# Editing a minibinder against PhoP

The starting design is a 66-residue minibinder that sets two helices and two strands against a mostly helical face of PhoP, the bacterial alkaline phosphatase synthesis transcriptional regulatory protein. All structures and binding effects here are computed, and none is measured.

Target: MDDGKTILIVDDDEYFVKLLADELGDEGYTTKHASNGVEAILVLKHLKPSLIILDIVMPVMDGMEVLGPIVRRYEDVPVILHSSYEDFKKDFKSWSADAYLVKSPDFRELKGVIRSLLSKNRRRRPSRLPQPGV

Starting binder: SPIEEAIDAVLDALDAGDPIADLEVRPAPDAPDGDEVEVLYRGRVIPKADWPRYMREAIRRLYEAQ

The predicted pose of the binder on its target:
Amino acid sequence: MDDGKTILIVDDDEYFVKLLADELGDEGYTTKHASNGVEAILVLKHLKPSLIILDIVMPVMDGMEVLGPIVRRYEDVPVILHSSYEDFKKDFKSWSADAYLVKSPDFRELKGVIRSLLSKNRRRRPSRLPQPGV
Amino acid sequence: SPIEEAIDAVLDALDAGDPIADLEVRPAPDAPDGDEVEVLYRGRVIPKADWPRYMREAIRRLYEAQ
């Protein structure tokens, strides 16, 4: 439908990326892919996505290493952390993301969060308080 | 964190054209909307497979320049 809604998928699992891109394409989104944190931060120098879906565990440079830089540099772009693991919800660094979702074979929750975040023109404020574990 | 600060510093250097990283990022010539990029090292386009190596080197140089 609309070329103004590009989603960047940052994930090293090419099979999962293809499934997710197909699901989001069915919703009318355009998707772009980066296979690690280095690709993501370099592509973002010129790509201007409407939303980023960021995996945490990736080779080379993981999602937690790039989350802060991405959030600080692209304040108008929502970021969803999308992980196979619940454990990173307790890491205070994950709190700068707009949402944290555990990967599921059912994409309904992810699609709902995407729609919610894209319908709001949010401004994120990265946490500056060094208070872990709350 | 130190790694996040180093990443920020590399990105700042790239934005400013600072040669400390020896890297340049520009829109790929076949990407009409700037959706893809190419990365150059000392004026030569490097393959995407090499991007991590050159990024790690840029980060290392910035740690050492502190």
């Amino acid at each position: 439908m609309d070329d103004g809604k590009t989603i960047l998928i940052v994930d090293d699992d090419e099979y999962f990326v293809k499934l997710l891109a197909d699901e989001l394409g069915d919703e009318g989104y355009t998707t772009k892919h980066a296979s690690n944190g280095v690709e993501a931060i370099l592509v973002l120098k010129h790509l201007k996505p409407s939303l980023i879906i960021l995996d945490i565990v990736m080779p080379v440079m993981d999602g937690m290493e790039v989350l802060g830089p991405i959030v600080r540099r692209y304040e108008d772009v929502p970021v969803i952390l999308h992980s196979s693991y619940e454990d990173f919800k307790k890491d205070f660094k994950s709190w700068s993301a707009d949402a944290y979702l555990v990967k599921s074979p059912d994409f309904r929750e992810l699609k709902g969060v995407i729609r919610s975040l894209l319908s709001k023109n949010r401004r994120r404020r990265p946490s500056r308080l060094p208070q872990p574990g709350v | 964190s130190p790694i996040e600060e180093a990443i920020d510093a590399v990105l700042d250097a790239l934005d400013a054209g600072d040669p400390i990283a020896d890297l340049e990022v520009r829109p790929a010539p076949d990407a009409p909307d700037g959706d893809e990029v190419e990365v150059l090292y000392r004026g030569r386009v490097i393959p995407k497979a090499d991007w991590p190596r050159y990024m790690r080197e840029a980060i290392r140089r910035l740690y050492e320049a502190q």

On the binder's first helix, Glu4, Asp8, Asp12 and Asp15 form salt bridges with a basic patch made of target Lys45, Arg72 and Arg73, while Ile7 lies against target Met61 and Pro69. The binder's strands meet target His46. Its second helix places Trp51 and Met55 on a largely hydrophobic surface around target Leu42.

Each variant is built on, and compared with, the best design so far, called the baseline.

## Glutamate 4 to leucine, valine 25 to arginine

This pair gives a large predicted loss. Leucine cannot keep Glu4's salt bridge to target Arg72, and arginine puts a positive charge where Val25, on the first strand, touches target Lys45. Either could hurt, but the variant has no reliable pose to inspect.

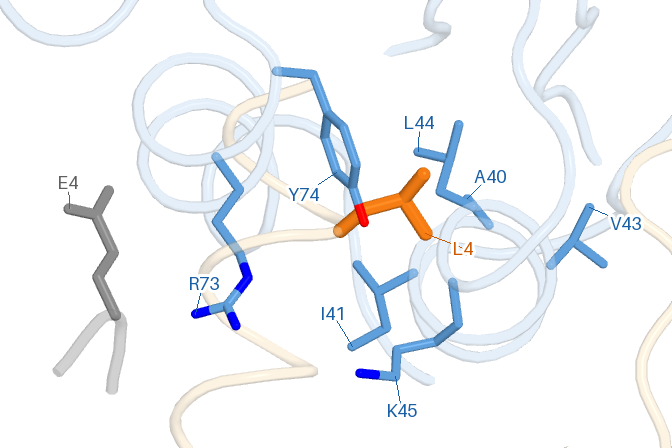
Glutamate 4 to leucine overlaid on the baseline pose, with the old side chain gray, the new one orange and target residues, including Lys45 and Arg73, blue. The close-ups each come from a single predicted structure, whose polar contacts are dashed; a bond that most other predictions lack is treated as absent in the text.

## Aspartate 15 to glutamate, valine 37 to tyrosine

The variant comes out far behind in the prediction and cannot be placed confidently. Glutamate keeps the charge that pairs with target Lys45 and Arg73, while tyrosine adds bulk to the second strand beside target Val43 and Hi­s46. Crowding is plausible, though neither edit is isolated.

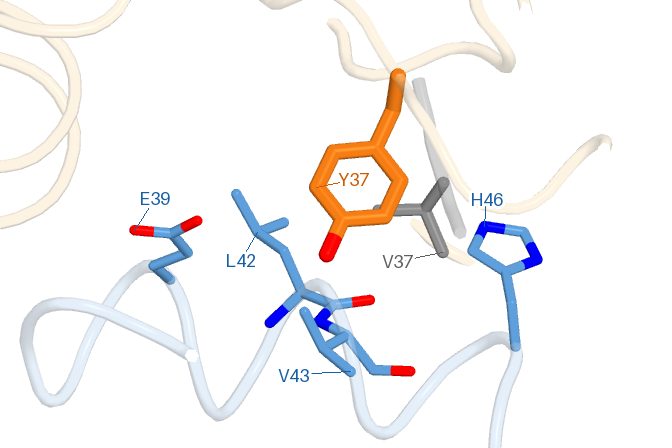
Valine 37 to tyrosine, with target Leu42, Val43 and His46.

## Aspartate 35 to tyrosine, methionine 55 to valine

This is a better predicted binder, and both edits carry forward. The binder's loop loses its salt bridge to target Lys32, which Tyr35 only grazes. Val55 keeps target Val38 and Leu42 but gives up Ile41. Binder Ile7 picks up that contact and, with Ile3, reaches target Glu65, so the first helix may sit better.

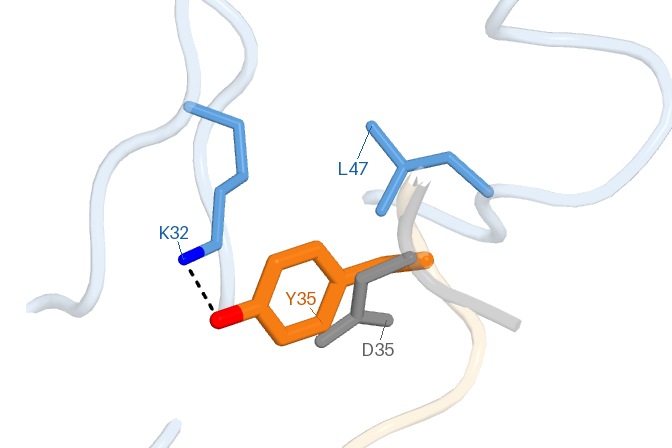
Aspartate 35 to tyrosine, with target Lys32 and Leu47.

## Glutamate 4 to arginine, proline 52 to methionine

A large predicted loss follows, with no dependable pose. Arginine reverses the charge facing target Arg72, which should repel it. Methionine replaces a compact, rigid residue lying against target Val38 and Val60, and could also disturb the fit.

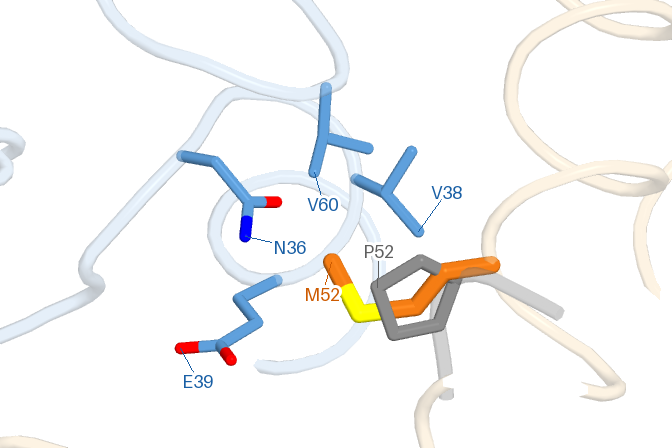
Proline 52 to methionine, with target Val38 and Val60.

## Glutamate 4 to tyrosine, tyrosine 35 to lysine

The result is a much poorer predicted binder whose placement is uncertain. The acid paired with target Arg72 disappears again, and the binder's loop gains a positive charge near target Lys32. Both changes look electrostatically unfavorable.

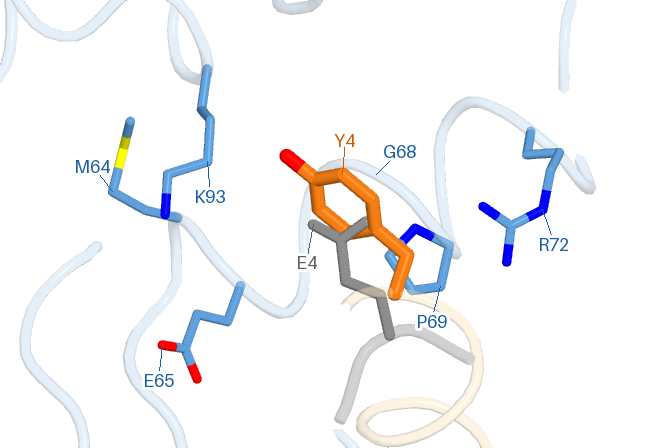
Glutamate 4 to tyrosine, with target Pro69 and Arg72.

## Arginine 26 to glutamate, tryptophan 51 to leucine

These edits come out far behind in the prediction, without a credible pose. Binder Arg26 only brushes target His46, whereas Trp51 rests on target Glu39 and Leu42. Losing the broad ring is the likelier cause, although the charge reversal may contribute.

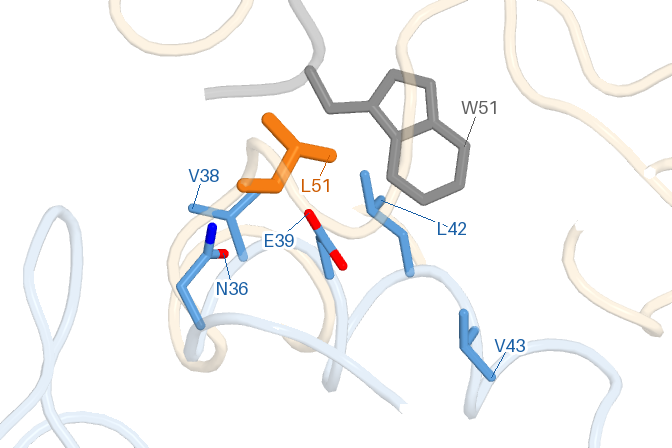
Tryptophan 51 to leucine overlaid on the baseline pose, with target Glu39 and Leu42.

## Isoleucine 3 to valine, leucine 14 to aspartate

The predicted loss is large, and no trustworthy pose emerges. In the baseline, binder Ile3 touches target Glu65, and Leu14 touches target Lys45. Aspartate might seem a good partner for lysine, but it sacrifices nonpolar surface and is a poor helix former. Valine trims the packing too.

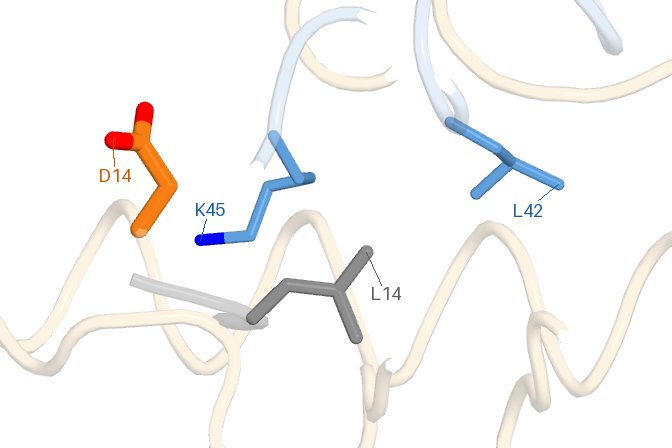
Leucine 14 to aspartate overlaid on the baseline pose, with target Leu42 and Lys45.

## Isoleucine 7 to phenylalanine, valine 55 to tyrosine

This variant is a far poorer predicted binder, with no settled placement. Binder Ile7 already fits against target Ile41, Met61, Glu65 and Pro69, and Val55 covers target Val38 and Leu42. Two rings may overfill this area, or tyrosine's hydroxyl may be buried without a partner.

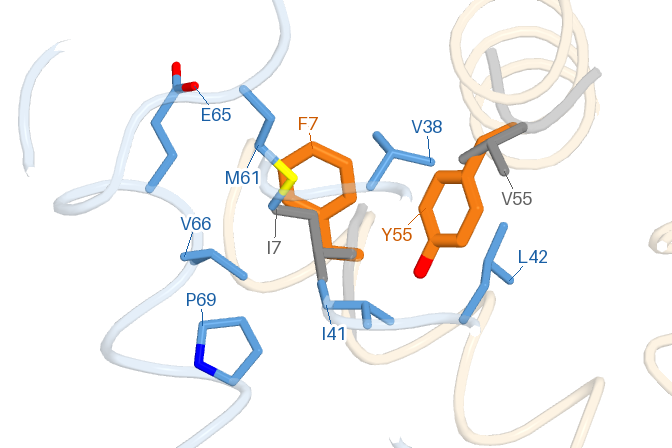
Isoleucine 7 to phenylalanine and valine 55 to tyrosine, with target Val38, Ile41 and Met61.

## Valine 37 to isoleucine

One extra carbon brings a predicted loss. Ile37 keeps target Val43 and His46 and adds Leu42, but binder Val39 loses its own contact with that leucine. The larger residue may displace its neighbor, and a new salt bridge from binder Asp33 to target Lys32 does not compensate.

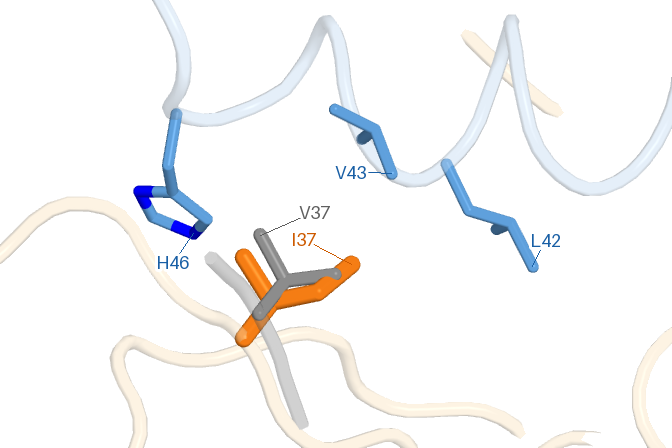
Valine 37 to isoleucine, with target Leu42, Val43 and His46.

## Isoleucine 20 to alanine, valine 55 to phenylalanine

The pair comes out ahead in the prediction and becomes the baseline. Phe55 keeps target Val38 and Leu42 and extends to Ile41 and Met61, while binder Ile7 lets go of target Ile41. Fuller coverage of this hydrophobic patch probably helps. Binder loop position 20 has no lasting contact either way, but its share cannot be separated.

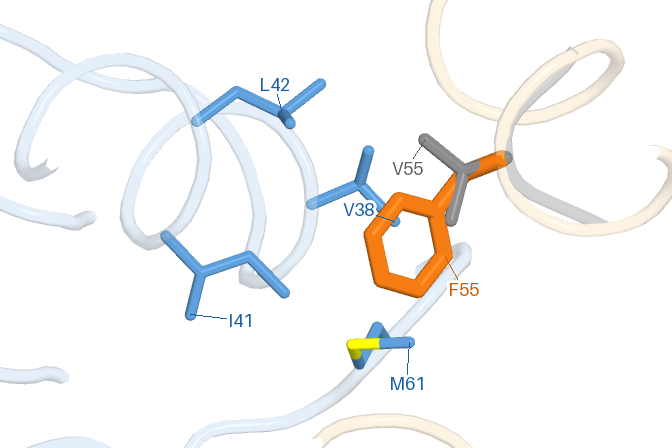
Valine 55 to phenylalanine, with target Val38, Ile41, Leu42 and Met61.

## Serine 1 to isoleucine, leucine 11 to aspartate

Here the prediction is a large loss, with no convincing pose. Binder Ser1 merely skims target Lys93, while Leu11 lies against target Arg73. Aspartate offers the opposite charge to arginine, but nonpolar packing may matter more at this point on the helix.

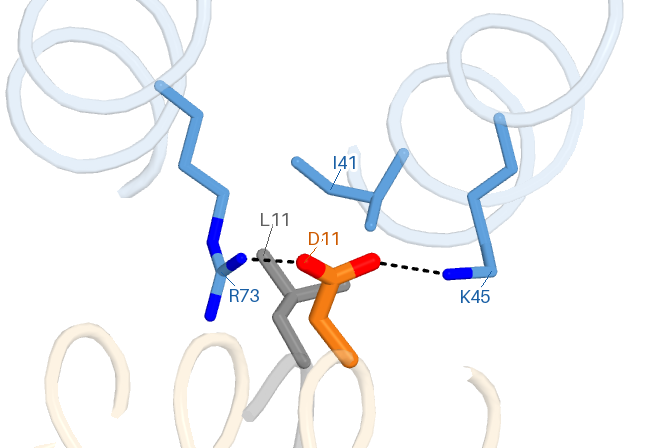
Leucine 11 to aspartate, with target Ile41, Lys45 and Arg73.

## Leucine 14 to alanine, valine 25 to glutamine

The variant falls far behind in the prediction. Ala14 retains only a faint touch on target Lys45. Gln25 keeps the backbone hydrogen bond to target His46 but moves its packing from target Lys45 to Leu42. Binder Ile3 also leaves target Glu65, and Asp8 loses a backbone hydrogen bond with target Arg73, suggesting a wider loosening.

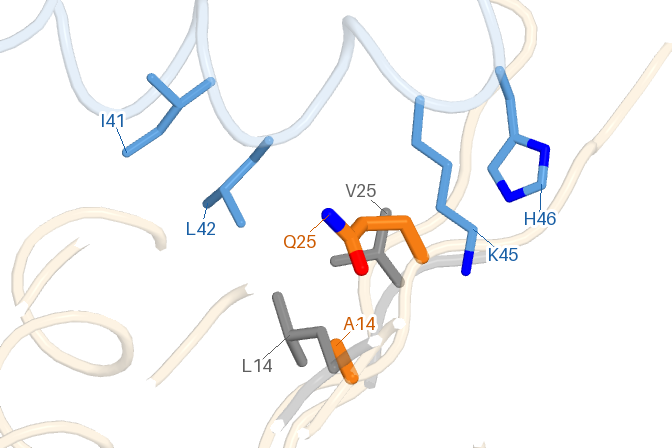
Leucine 14 to alanine and valine 25 to glutamine, with target Leu42, Lys45 and His46.

## Glutamate 4 to aspartate, aspartate 8 to glutamate

Predicted binding is about level, so the baseline stays. The salt bridges to target Arg72 and Arg73 survive, although Asp4 no longer touches target Pro69 and Glu8 lacks the backbone hydrogen bond. For this pair, charge seems to matter more than length.

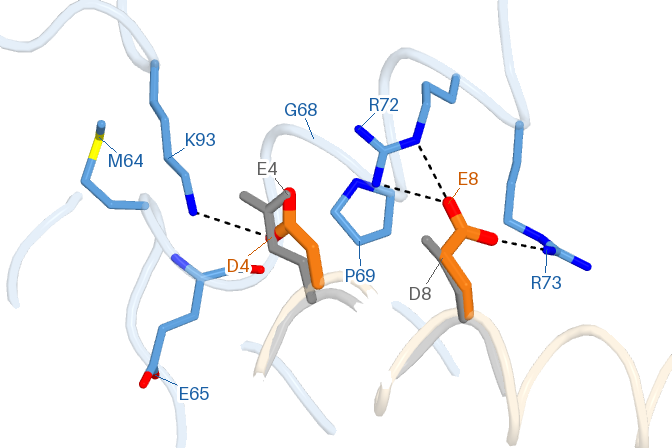
Glutamate 4 to aspartate and aspartate 8 to glutamate, with target Pro69, Arg72 and Arg73.

## Tyrosine 35 to aspartate

This reversion leaves the prediction essentially unchanged and is not kept. Tyr35 has no persistent contact in this baseline, and aspartate restores the salt bridge to target Lys32 without evident benefit. That points to methionine 55 to valine as the source of the earlier gain, though the background has since changed.

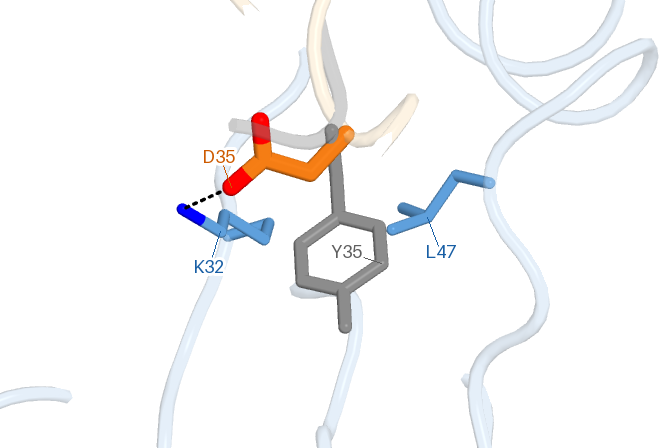
Tyrosine 35 to aspartate, with target Lys32 and Leu47.

## Aspartate 22 to glutamate

The edit yields a predicted gain and joins the baseline. Neither acid makes steady contact with the target from this loop. Binder Val25 gains packing against target His46, but the contacts do not explain how the edit helps.

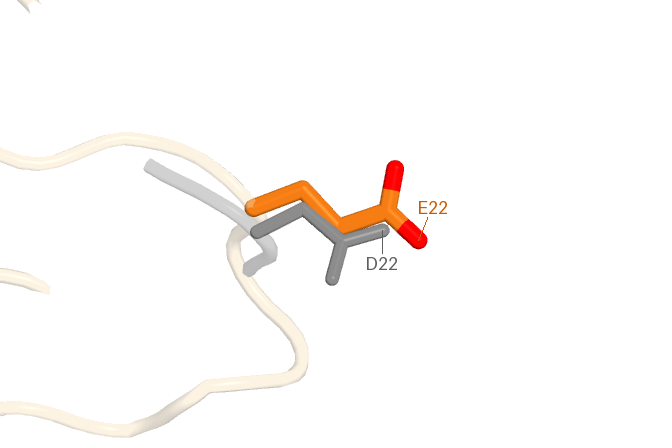
Aspartate 22 to glutamate, with no target residue near enough to draw.

## Leucine 14 to glutamine, arginine 56 to tyrosine

Together these make a poorer predicted binder. Gln14 still lies against target Lys45. On the second helix, Tyr56 turns a glancing touch on target Val60 into a hydrogen bond to its backbone and also meets target Met61. These contacts do not account for the loss, though reduced hydrophobicity at binder position 14 might.

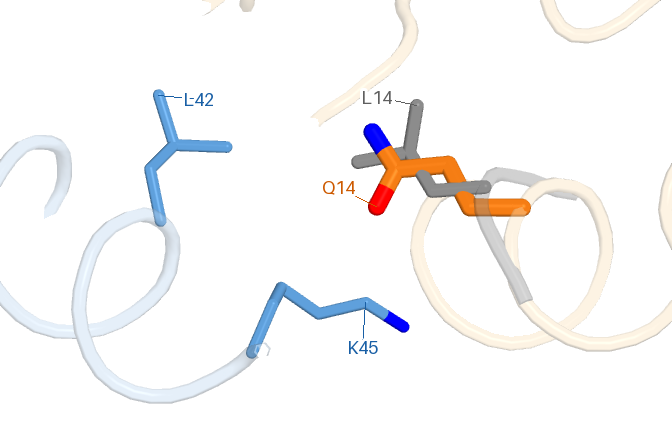
Leucine 14 to glutamine, with target Leu42 and Lys45.

## Phenylalanine 55 to glutamate

This edit alone causes a large predicted loss and leaves no reliable pose. Phe55 covers target Val38, Ile41, Leu42 and Met61. A carboxylate there would have to shed water with no countercharge among those residues, which likely explains the result.

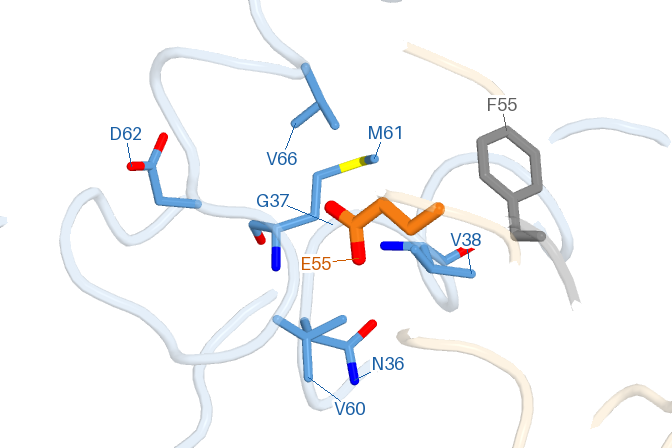
Phenylalanine 55 to glutamate overlaid on the baseline pose, with target Val38 and Met61.

## Leucine 11 to glycine, glutamate 36 to glutamine

The prediction puts this variant far behind and cannot position it with confidence. Glycine removes the side chain touching target Ile41 and Arg73 and may weaken the helix. Glutamine neutralizes a loop residue that pairs with target Lys32 and rests on Leu47. Either could be responsible.

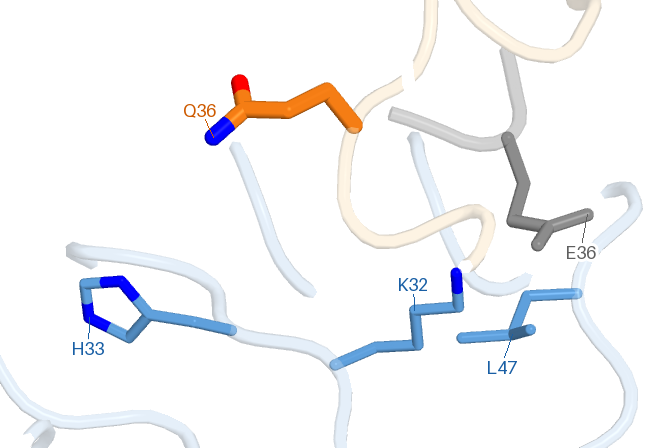
Glutamate 36 to glutamine overlaid on the baseline pose, with target Lys32 and Leu47.

## Leucine 14 to alanine, aspartate 15 to tyrosine

This is a much poorer predicted binder, and its pose shifts. Ala14 loses target Lys45. Tyr15 exchanges salt bridges with target Lys45 and Arg73 for packing against Leu42 and Lys45 and a hydrogen bond to the Leu42 backbone. New contacts form elsewhere, but binder Ile3, Ile7 and Val25 lose target Glu65, Met61 and Lys45, respectively, apparently a poor trade.

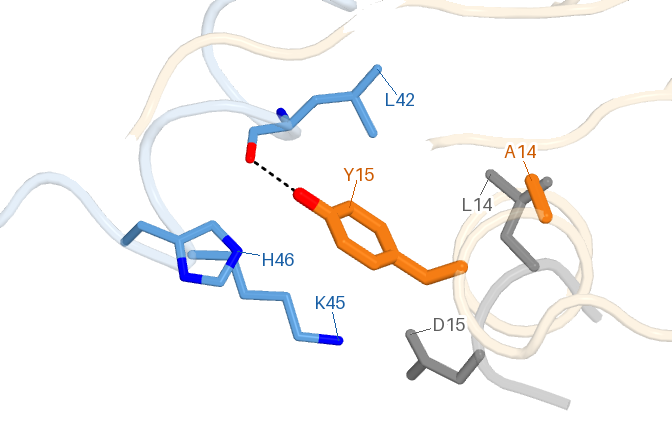
Leucine 14 to alanine and aspartate 15 to tyrosine, with the old binder overlaid on the new pose beside target Leu42, Lys45 and His46.

## The resulting design and what PhoP wants

The best design is the one made by aspartate 22 to glutamate, which also carries isoleucine 20 to alanine, aspartate 35 to tyrosine and methionine 55 to phenylalanine. It is a far better predicted binder than the start, with a confidently modelled interface.

Final binder: SPIEEAIDAVLDALDAGDPAAELEVRPAPDAPDGYEVEVLYRGRVIPKADWPRYFREAIRRLYEAQ

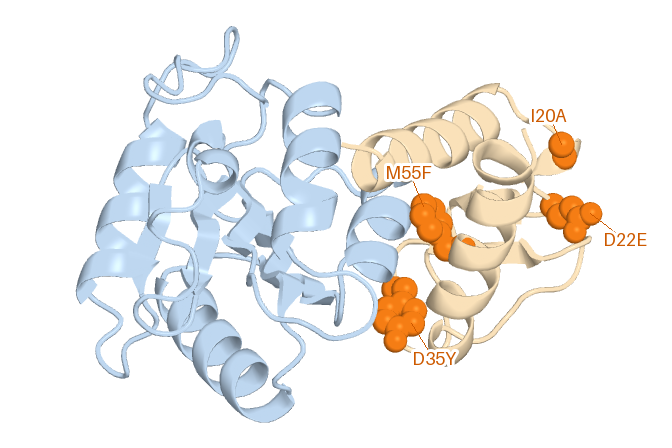
The final complex, with the target pale blue, the binder pale orange and side chains that differ from the start as orange spheres.

The predictions favor a hydrophobic residue at binder position 55, facing target Val38, Ile41, Leu42 and Met61. Phenylalanine appears in the best design, though size alone is not the rule, since the valine variant beats the methionine start. Binder Trp51, Pro52, Ile7, Leu11 and Leu14 supply the surrounding nonpolar packing, and compact valines at 25 and 37 suit the surface near target His46.

They also favor acids at binder positions 4, 8, 12 and 15, opposite target Lys45, Arg72 and Arg73. Most of these preferences rest on paired edits, and that for Asp12 on contacts alone. To follow the predictions, avoid removing those acids, adding bulk at binder position 7 or 37, making 11 or 14 small or polar, or putting an acid at 55.